# Side-chain swaps in a minibinder against a MazF toxin

A histidine sits midway along a largely nonpolar helix face in the target, a MazF family toxin from Bacillota. That helix and the tail following it formed the site for a 69-residue helical minibinder. All structures and binding effects described here are computational predictions, with nothing measured.

Target sequence: MSRKDIRRFEIWLARDCFGKDGYRPVIVLSDDAESRTVTVIPLTSDRESTQLATHIILSGHGLAVPSRALCEQLRTVRRNTLIRCMGYVHEPFERLALAHATAAHLGLLNLPV

Starting binder: SRRRRRLRQKLELLQIQFDFLNEMKDEDPDARELAEEAAEIFEEKDPDEIERRIREFERRIERFLERRR

Predicted complex (target, then binder):
Amino acid sequence: MSRKDIRRFEIWLARDCFGKDGYRPVIVLSDDAESRTVTVIPLTSDRESTQLATHIILSGHGLAVPSRALCEQLRTVRRNTLIRCMGYVHEPFERLALAHATAAHLGLLNLPV
Amino acid sequence: SRRRRRLRQKLELLQIQFDFLNEMKDEDPDARELAEEAAEIFEEKDPDEIERRIREFERRIERFLERRR
């Protein structure tokens, strides 16, 4: 099997994302080169301003416009869904925000002990 | 046990958060303070205290992230 070198917090162009034909940038959240799947979150430049706590605004990174990462819409897809690397989330503040929002969505921060 | 596994998972998340905060520590005093708290939590041995400090730490992270919204 031929594997693309896909790393966590890279931004990739993905095909057939979220039930429609077309392409959408996604942020990679998983870092398992042995897996045939990868977990991603979609980016949108949608002008709609309905904000959720799981939405993280990303600026820069080679993106033409500020984009919203929709952490609550994370999805596991096959690695070949990712077409090409577009960039990387260089800012540690943004990487921290993404990790926190994802953990919050999955209930990992509020689990009782 | 389930509690021990869950606590280990939270410590792994704390490690990820520490790494990103540590990248910011020289330019952001709040990030430095949070990185130092995470380092202290890694040294804690009492599971109850680890959990309490992580819970408070997560609230501090949320406040830290809100200032850039």
């Amino acid at each position: 099997m031929s594997r693309k070198d896909i790393r966590r917090f890279e931004i990739w162009l993905a095909r057939d994302c979220f039930g429609k034909d077309g392409y959408r940038p996604v942020i990679v959240l998983s870092d398992d080169a042995e897996s045939r799947t990868v977990t991603v979150i979609p980016l949108t430049s949608d002008r709609e301003s309905t904000q959720l706590a799981t939405h993280i605004i990303l600026s820069g990174h080679g993106l033409a416009v500020p984009s919203r990462a929709l952490c609550e819409q994370l999805r596991t897809v096959r690695r070949n869904t990712l077409i090409r690397c577009m960039g990387y989330v260089h800012e540690p503040f943004e990487r921290l925000a993404l990790a926190h929002a994802t953990a919050a969505h999955l209930g990992l921060l509020n689990l009782p002990v | 046990s389930r509690r021990r596994r869950r606590l280990r998972q939270k410590l792994e998340l704390l490690q990820i958060q520490f790494d990103f905060l540590n990248e910011m520590k020289d330019e952001d005093p709040d990030a430095r303070e949070l990185a130092e708290e995470a380092a202290e939590i890694f040294e804690e041995k009492d599971p109850d205290e680890i959990e309490r400090r992580i819970r408070e730490f997560e609230r501090r992270i949320e406040r830290f992230l809100e200032r850039r919204r």

The binder's first and third helices lay against the target's Pro92, Phe93, Leu96 and that histidine, His100, and also reached the tail, which ends at Val113. Each mutant was built on the best design so far, called the template, and compared with it.

## E58N

The calculation strongly favored E58N. Glu58, in the binder's third helix, had only rested against the target's Leu109. Asn58 hydrogen-bonded to the Leu109 backbone and packed against both Leu109 and Leu111. An amide can donate a hydrogen bond where a carboxylate normally cannot, which may explain the gain.

Contacts along the tail also shifted: the binder's Lys10 and Glu51 bonded to the target's Asn110, while Arg3 left Val113 and bonds to the Leu108 and Pro112 backbones disappeared. This mutant became the template.

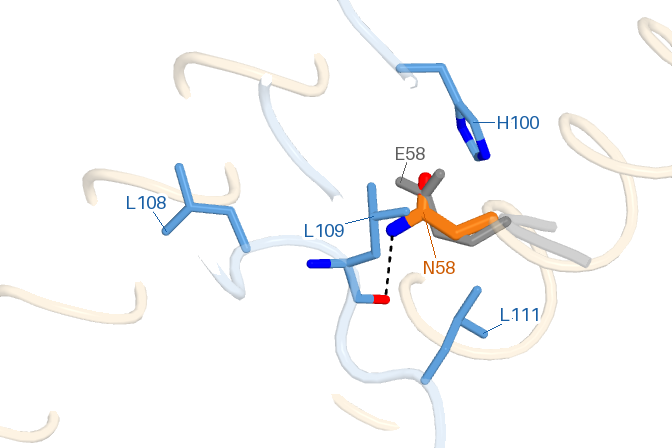
E58N near the target's His100, Leu108, Leu109 and Leu111, with the old side chain gray, the new one orange and target residues blue. Only one of the repeated predictions is pictured each time, with dashes for its possible hydrogen bonds; only those that persist from model to model count as bonds in the text.

## K10H/L65F

K10H/L65F was computed to be highly unfavorable, and no reliable binding arrangement emerged. In the template, Lys10 of the first helix had bonded to the target's Asn110, while Leu65 of the third nestled among the target's Phe93, Leu96, Ala97 and His100. A phenyl ring may have been too bulky for that space, but the histidine swap could also have been responsible.

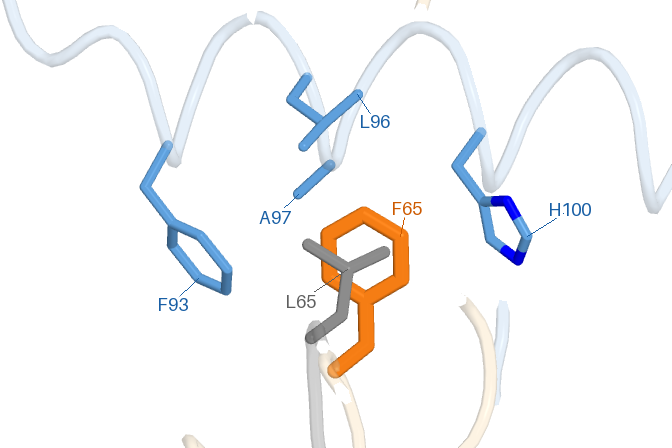
L65F with the target's Phe93, Leu96, Ala97 and His100.

## M24F/R68K

M24F/R68K was heavily disfavored by the calculation. Phe24 still touched the target's Pro92 and Phe93, as methionine had, and Lys68 replaced arginine against Phe93. The losses lay elsewhere: the binder's Leu21 left the target's Leu96, and contacts with Asn110 thinned. A rigid ring replacing flexible methionine may have shifted the binder, although neither swap was tested alone.

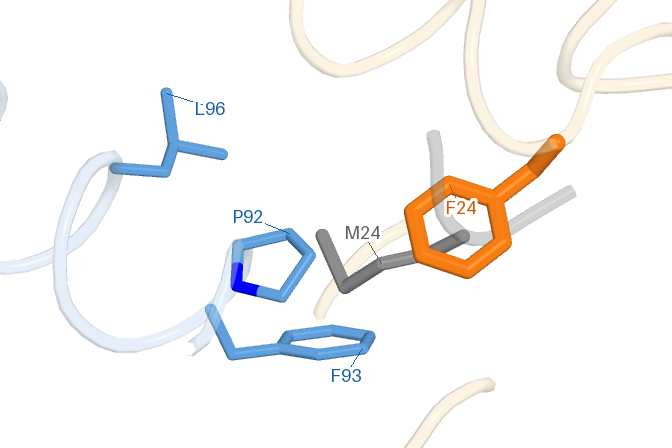
M24F with the target's Pro92, Phe93 and Leu96.

## E23P

For E23P, the computed effect was severely unfavorable, and the binder could not be placed with confidence. Glu23, in the first helix, had packed against the target's Pro92 and formed a salt bridge with Arg95. Proline removes that charge and lacks the backbone NH that helps hold a helix together, so either loss could have mattered.

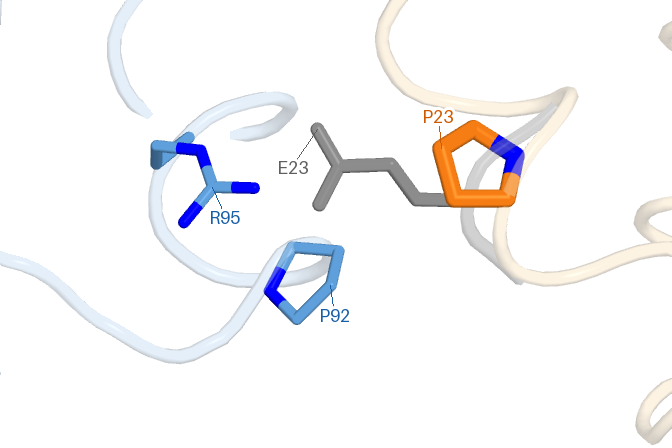
E23P beside the target's Pro92 and Arg95.

## K10H/E23W

The calculation sharply disfavored K10H/E23W, yielding no dependable complex. The swaps replaced the binder's partners for the target's Asn110 and Arg95 with aromatic rings, and tryptophan cannot form a salt bridge. Both positions had been altered in earlier unfavorable mutants, so neither could be singled out.

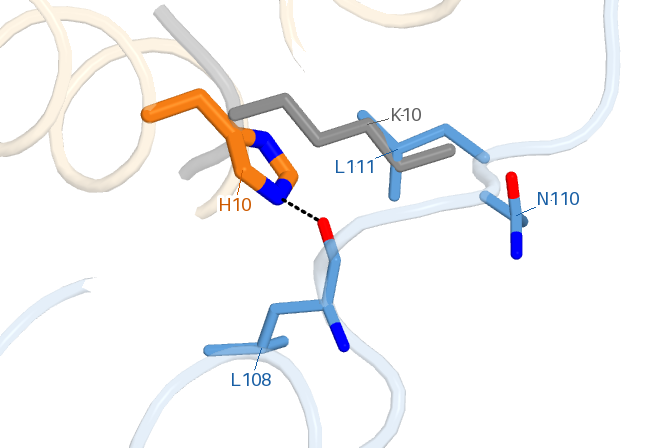
K10H near the target's Leu108, Asn110 and Leu111.

## E23D/F64Q

E23D/F64Q was computed to be very unfavorable, with the binder's position left uncertain. Aspartate keeps glutamate's charge but may have been too short to reach the target's Arg95. Meanwhile, glutamine put a polar group in the third helix where Phe64 had covered the target's nonpolar Phe93 and Leu96. Either change could account for the result.

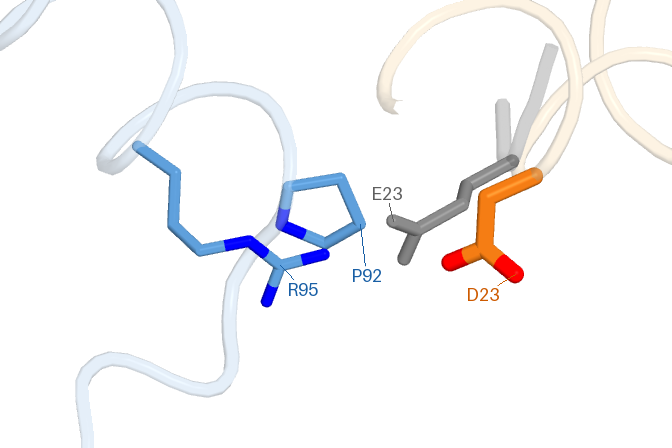
E23D beside the target's Pro92 and Arg95.

## F20A/I61V

F20A/I61V was favored by the calculation. Phe20, in the first helix, had leaned on the target's Phe9, Arg95 and Leu96, whereas Ala20 sat against Pro92 and Leu96. The binder's Ile16, a turn away, now reached the target's Arg8 and Phe9. In the third helix, Val61 kept isoleucine's contacts with Leu96 and His100, though Arg59 lost touch with the target's Leu111.

Smaller side chains may have let the helices settle more comfortably on the target. Both swaps were carried into the new template.

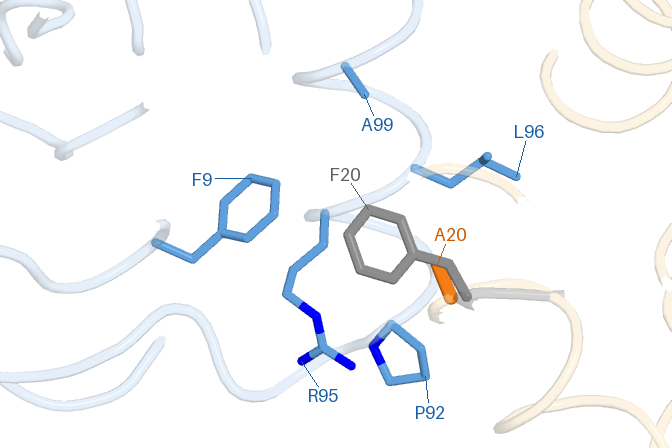
F20A among the target's Phe9, Pro92, Arg95, Leu96 and Ala99.

## R60K

R60K made no appreciable difference to the calculation. Neither arginine nor lysine at this third-helix position had a lasting contact with the target, and the positive charge was conserved. The template kept Arg60.

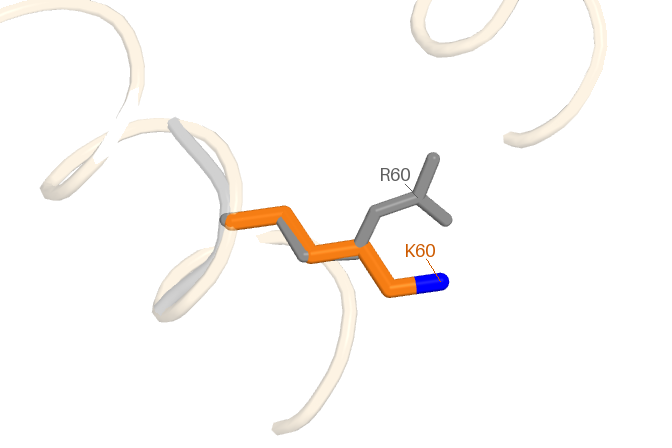
R60K, with no target residue close enough to be drawn.

## R6S/E62N

The calculation neither favored nor disfavored R6S/E62N. Serine gave up the hydrogen bond from Arg6, early in the first helix, to the target's Gly107 backbone. In the third helix, Asn62 bonded to the target's His100, which Glu62 had only grazed. The changes may have offset each other, or both may have mattered little. Neither was kept.

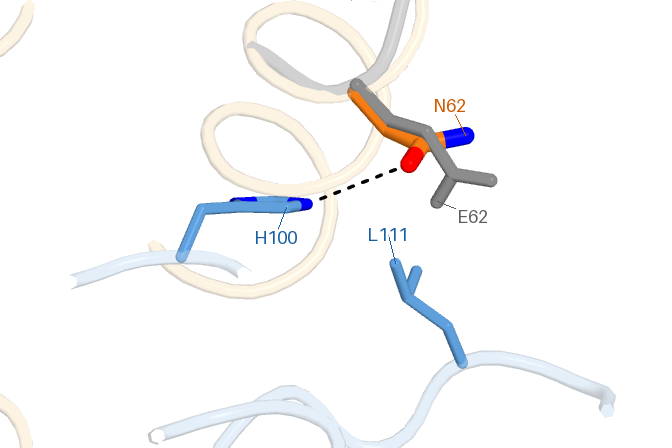
E62N near the target's His100 and Leu111.

## K10A/Q17A

K10A/Q17A was computed to be favorable. In the current template, Lys10 only brushed the target's Leu108 and Asn110, but Ala10 packed against Leu111. Ala17 retained just a trace of glutamine's contact with the target's Leu96. Elsewhere, the binder's Leu13 gained the target's Thr102, and Glu51 gained Leu111 and Pro112.

Alanine suits helices, and trimming long polar side chains may have allowed a closer fit to these nonpolar surfaces. The pair, whose separate contributions were unknown, entered the template together.

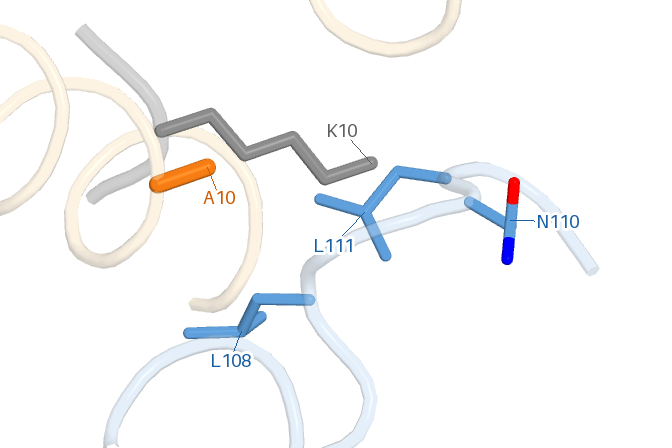
K10A with the target's Leu108, Asn110 and Leu111.

## R6Q/E12F

R6Q/E12F was computed to be about neutral. Gln6 kept arginine's packing against the target's Leu108 and Leu111 but lost its bonds to the Leu106 and Gly107 backbones. Further along the first helix, Phe12 traded glutamate's salt bridge with the target's Arg8 for packing against Arg8 and Leu29, and the binder's Ile16 also reached Leu29. Nonpolar contact may have compensated for the lost polar bonds. The template stayed unchanged.

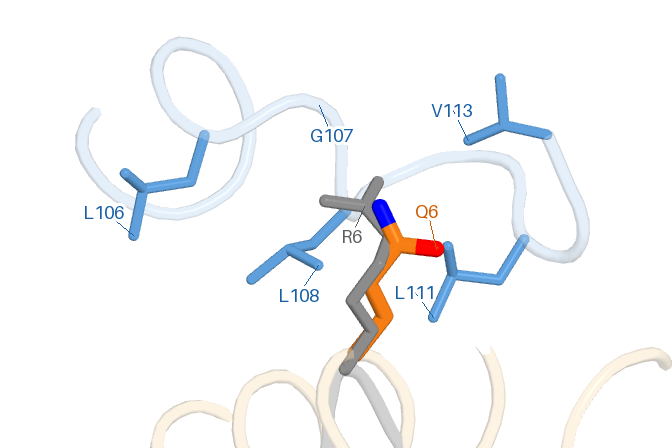
R6Q near the target's Leu106, Gly107, Leu108 and Leu111.

## R55Y/R59Q

With R55Y/R59Q, the calculation showed no clear preference. In the third helix, Tyr55 lay against the target's Asn110 and Leu111 as arginine had, but without the bond to the Leu111 backbone. Gln59 lost a marginal contact with Asn110. The binder's Asn58 also lost its bond to the target's Leu109, while Arg6 gained one to the Asn110 backbone, suggesting that the tail could be held in more than one way. The swaps were dropped.

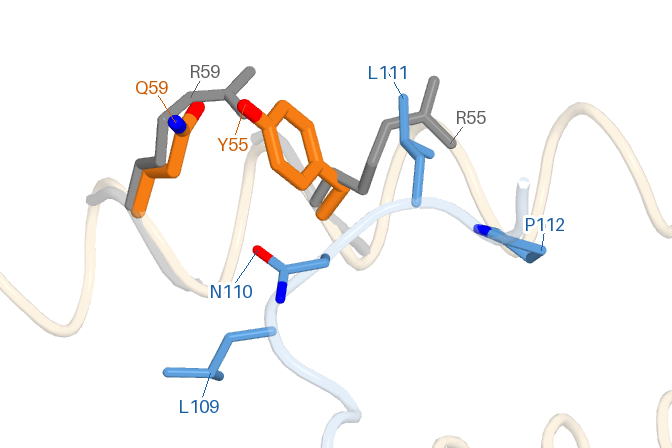
R55Y/R59Q with the target's Leu109, Asn110, Leu111 and Pro112.

## R6S/E51A

R6S/E51A left the computed outcome essentially unchanged. Ser6 lost arginine's backbone bonds and only skimmed the target's Leu108 and Leu111. Ala51, in the third helix, kept Leu111 but lost Pro112, while the binder's Asp48 picked up the target's Val113. These particular contacts with the tail thus appeared dispensable, and the template stood.

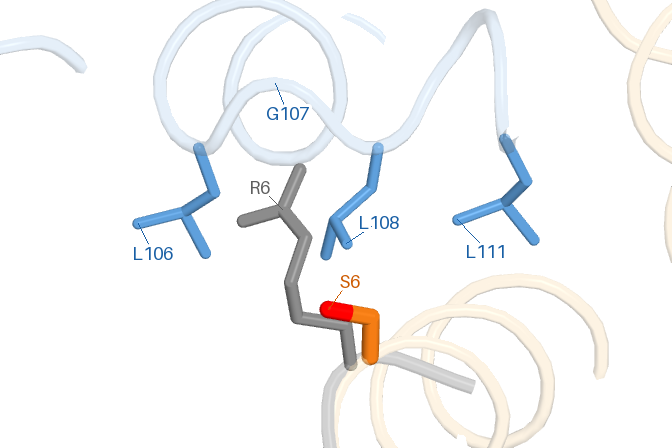
R6S near the target's Leu106, Gly107, Leu108 and Leu111.

## V61A/L65V

The calculation rated V61A/L65V about level with the template. Ala61 left the target's Leu96 and scarcely reached His100. Val65 kept Phe93 and Leu96 but gave up Ala97 and His100. The reduced contact does not explain the even result, but this part of the third helix evidently tolerated smaller nonpolar side chains. Val61 and Leu65 were retained.

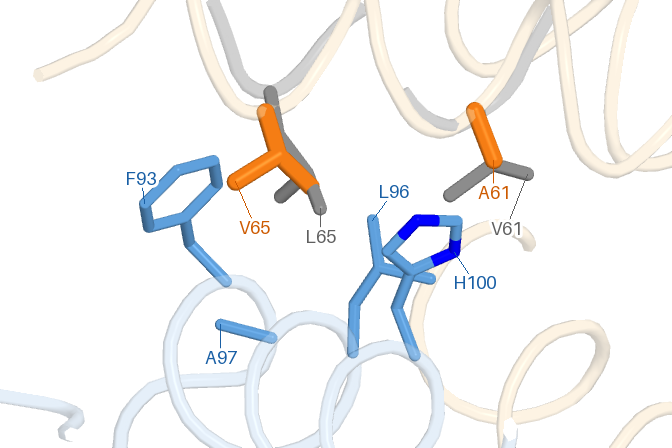
V61A/L65V with the target's Phe93, Leu96, Ala97 and His100.

## E62D

E62D was computed to be neither favorable nor unfavorable, and was not adopted. The shorter Asp62 hydrogen-bonded to the target's His100, where glutamate had made only glancing contact. As with Asn62, the new bond brought no evident benefit, perhaps because water can satisfy such polar groups about equally well.

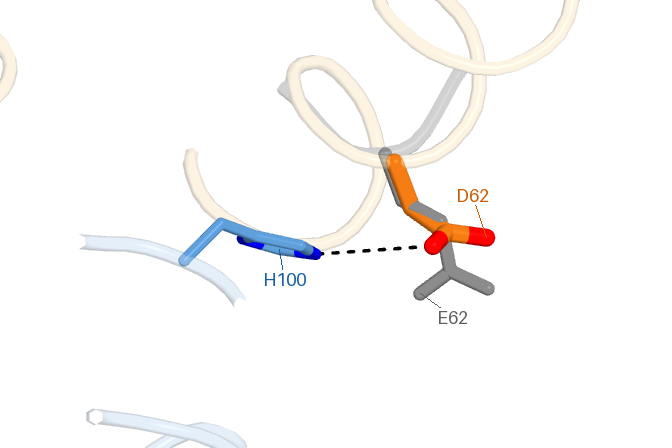
E62D beside the target's His100.

## A17D/R68Q

The calculation disfavored A17D/R68Q. Asp17 packed against the target's Leu96 and bonded to His100, and Gln68 kept arginine's contact with Phe93. However, the binder's Leu13 lost the target's Thr102, and Arg6 lost Gly107 and Leu108. Pressing a carboxylate against leucine may have cost more than the new bond returned, though the swap at 68 could also have contributed.

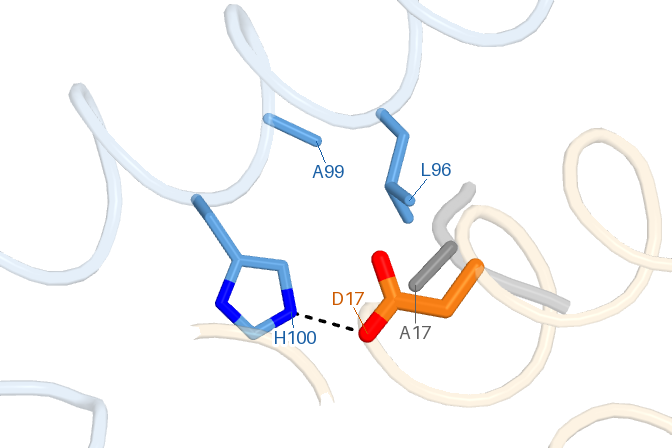
A17D with the target's Leu96, Ala99 and His100.

## L21R/E51S

L21R/E51S was strongly disfavored by the calculation, which produced no trustworthy placement. Leu21, in the first helix, had packed against the target's Leu96, and Glu51 against Leu111 and Pro112. Since alanine had been tolerated at 51, the charged arginine beside Leu96 was the likelier cause, although it was not tested alone.

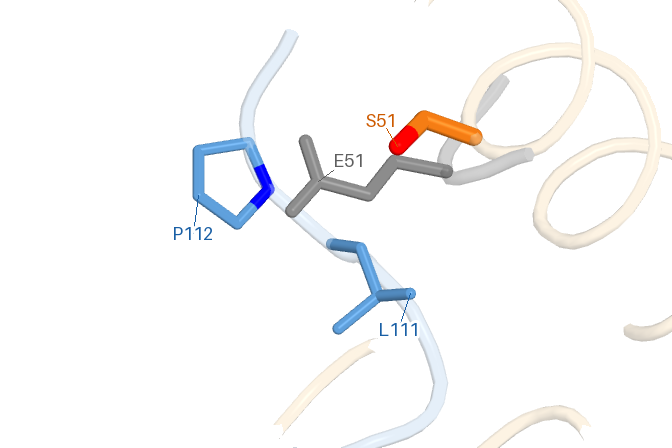
E51S near the target's Leu111 and Pro112.

## L21W/R68I

The computed effect of L21W/R68I was unfavorable. Trp21 still met the target's Leu96, and Ile68 still met Phe93. The binder's Asn58 and Glu62 gained packing against His100, but Val61 lost Leu96 and Phe64 lost Phe93. The large indole may have disturbed the shared nonpolar patch, though the loss of Arg68 remained another explanation.

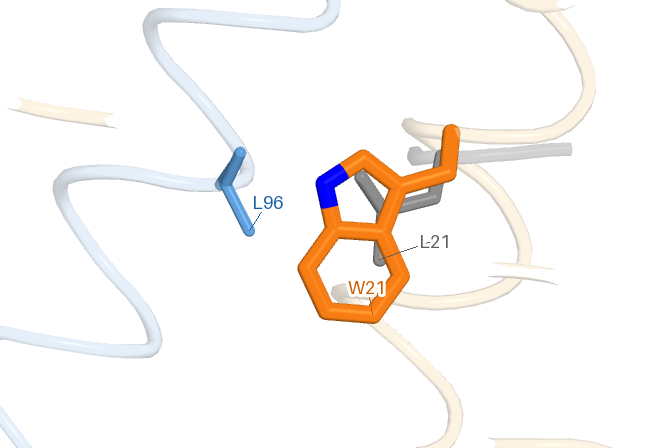
L21W against the target's Leu96.

## L7T/E12K

L7T/E12K registered no real change in the calculation and was not kept. In the first helix, Thr7 lost leucine's faint contact with the target's Leu111, and Lys12 lost glutamate's salt bridge with Arg8. That even a charge reversal was tolerated suggested that this bridge contributed little.

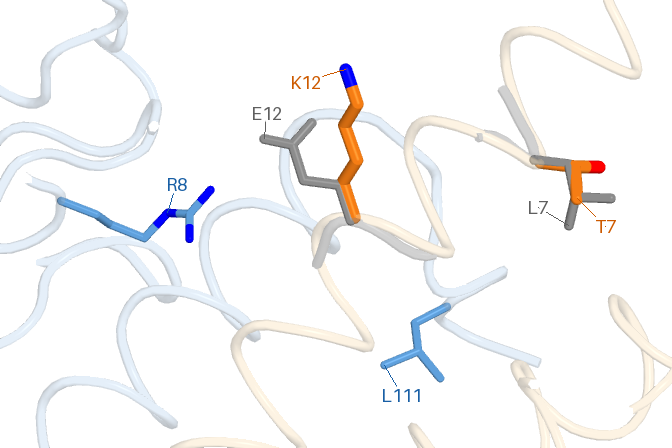
L7T/E12K with the target's Arg8 and Leu111.

## The final design

The best design was the template reached with K10A/Q17A. It carried K10A/Q17A/F20A/E58N/I61V, was strongly favored over the starting binder by the calculation, and had a confidently predicted interface.

Final binder: SRRRRRLRQALELLQIAFDALNEMKDEDPDARELAEEAAEIFEEKDPDEIERRIREFNRRVERFLERRR

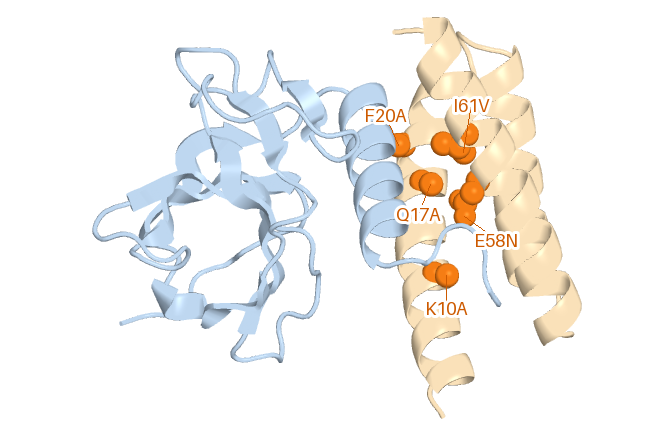
The final complex, with the target pale blue, the binder pale orange and side chains that differ from the start as orange spheres.

## What this target wants from a binder

The predictions favored a close nonpolar fit over the target's Pro92, Phe93, Leu96 and His100, supplied by the binder's Leu21, Met24, Val61, Phe64 and Leu65, with Leu13 and Ile16 extending it toward Ala99 and Phe9. Small side chains suited this fit: alanine at 10, 17 and 20 and valine at 61, although each arrived as half of a pair.

Among polar residues, the clearest computed gain came from Asn58, an amide able to bond to the target's Leu109 backbone. The predictions also supported keeping Glu23 opposite Arg95, and more tentatively Arg68 against Phe93, since every mutant that replaced either was disfavored. Positions 6, 7, 12, 55, 59, 60 and 62 accepted the swaps tried, and extra bonds to His100 brought no computed gain.

The predictions argued against proline at 23 and, on the evidence of paired swaps, against histidine at 10, larger aromatics at 21, 24 or 65, and charged or polar side chains at 17, 21 or 64, where the binder faces Leu96.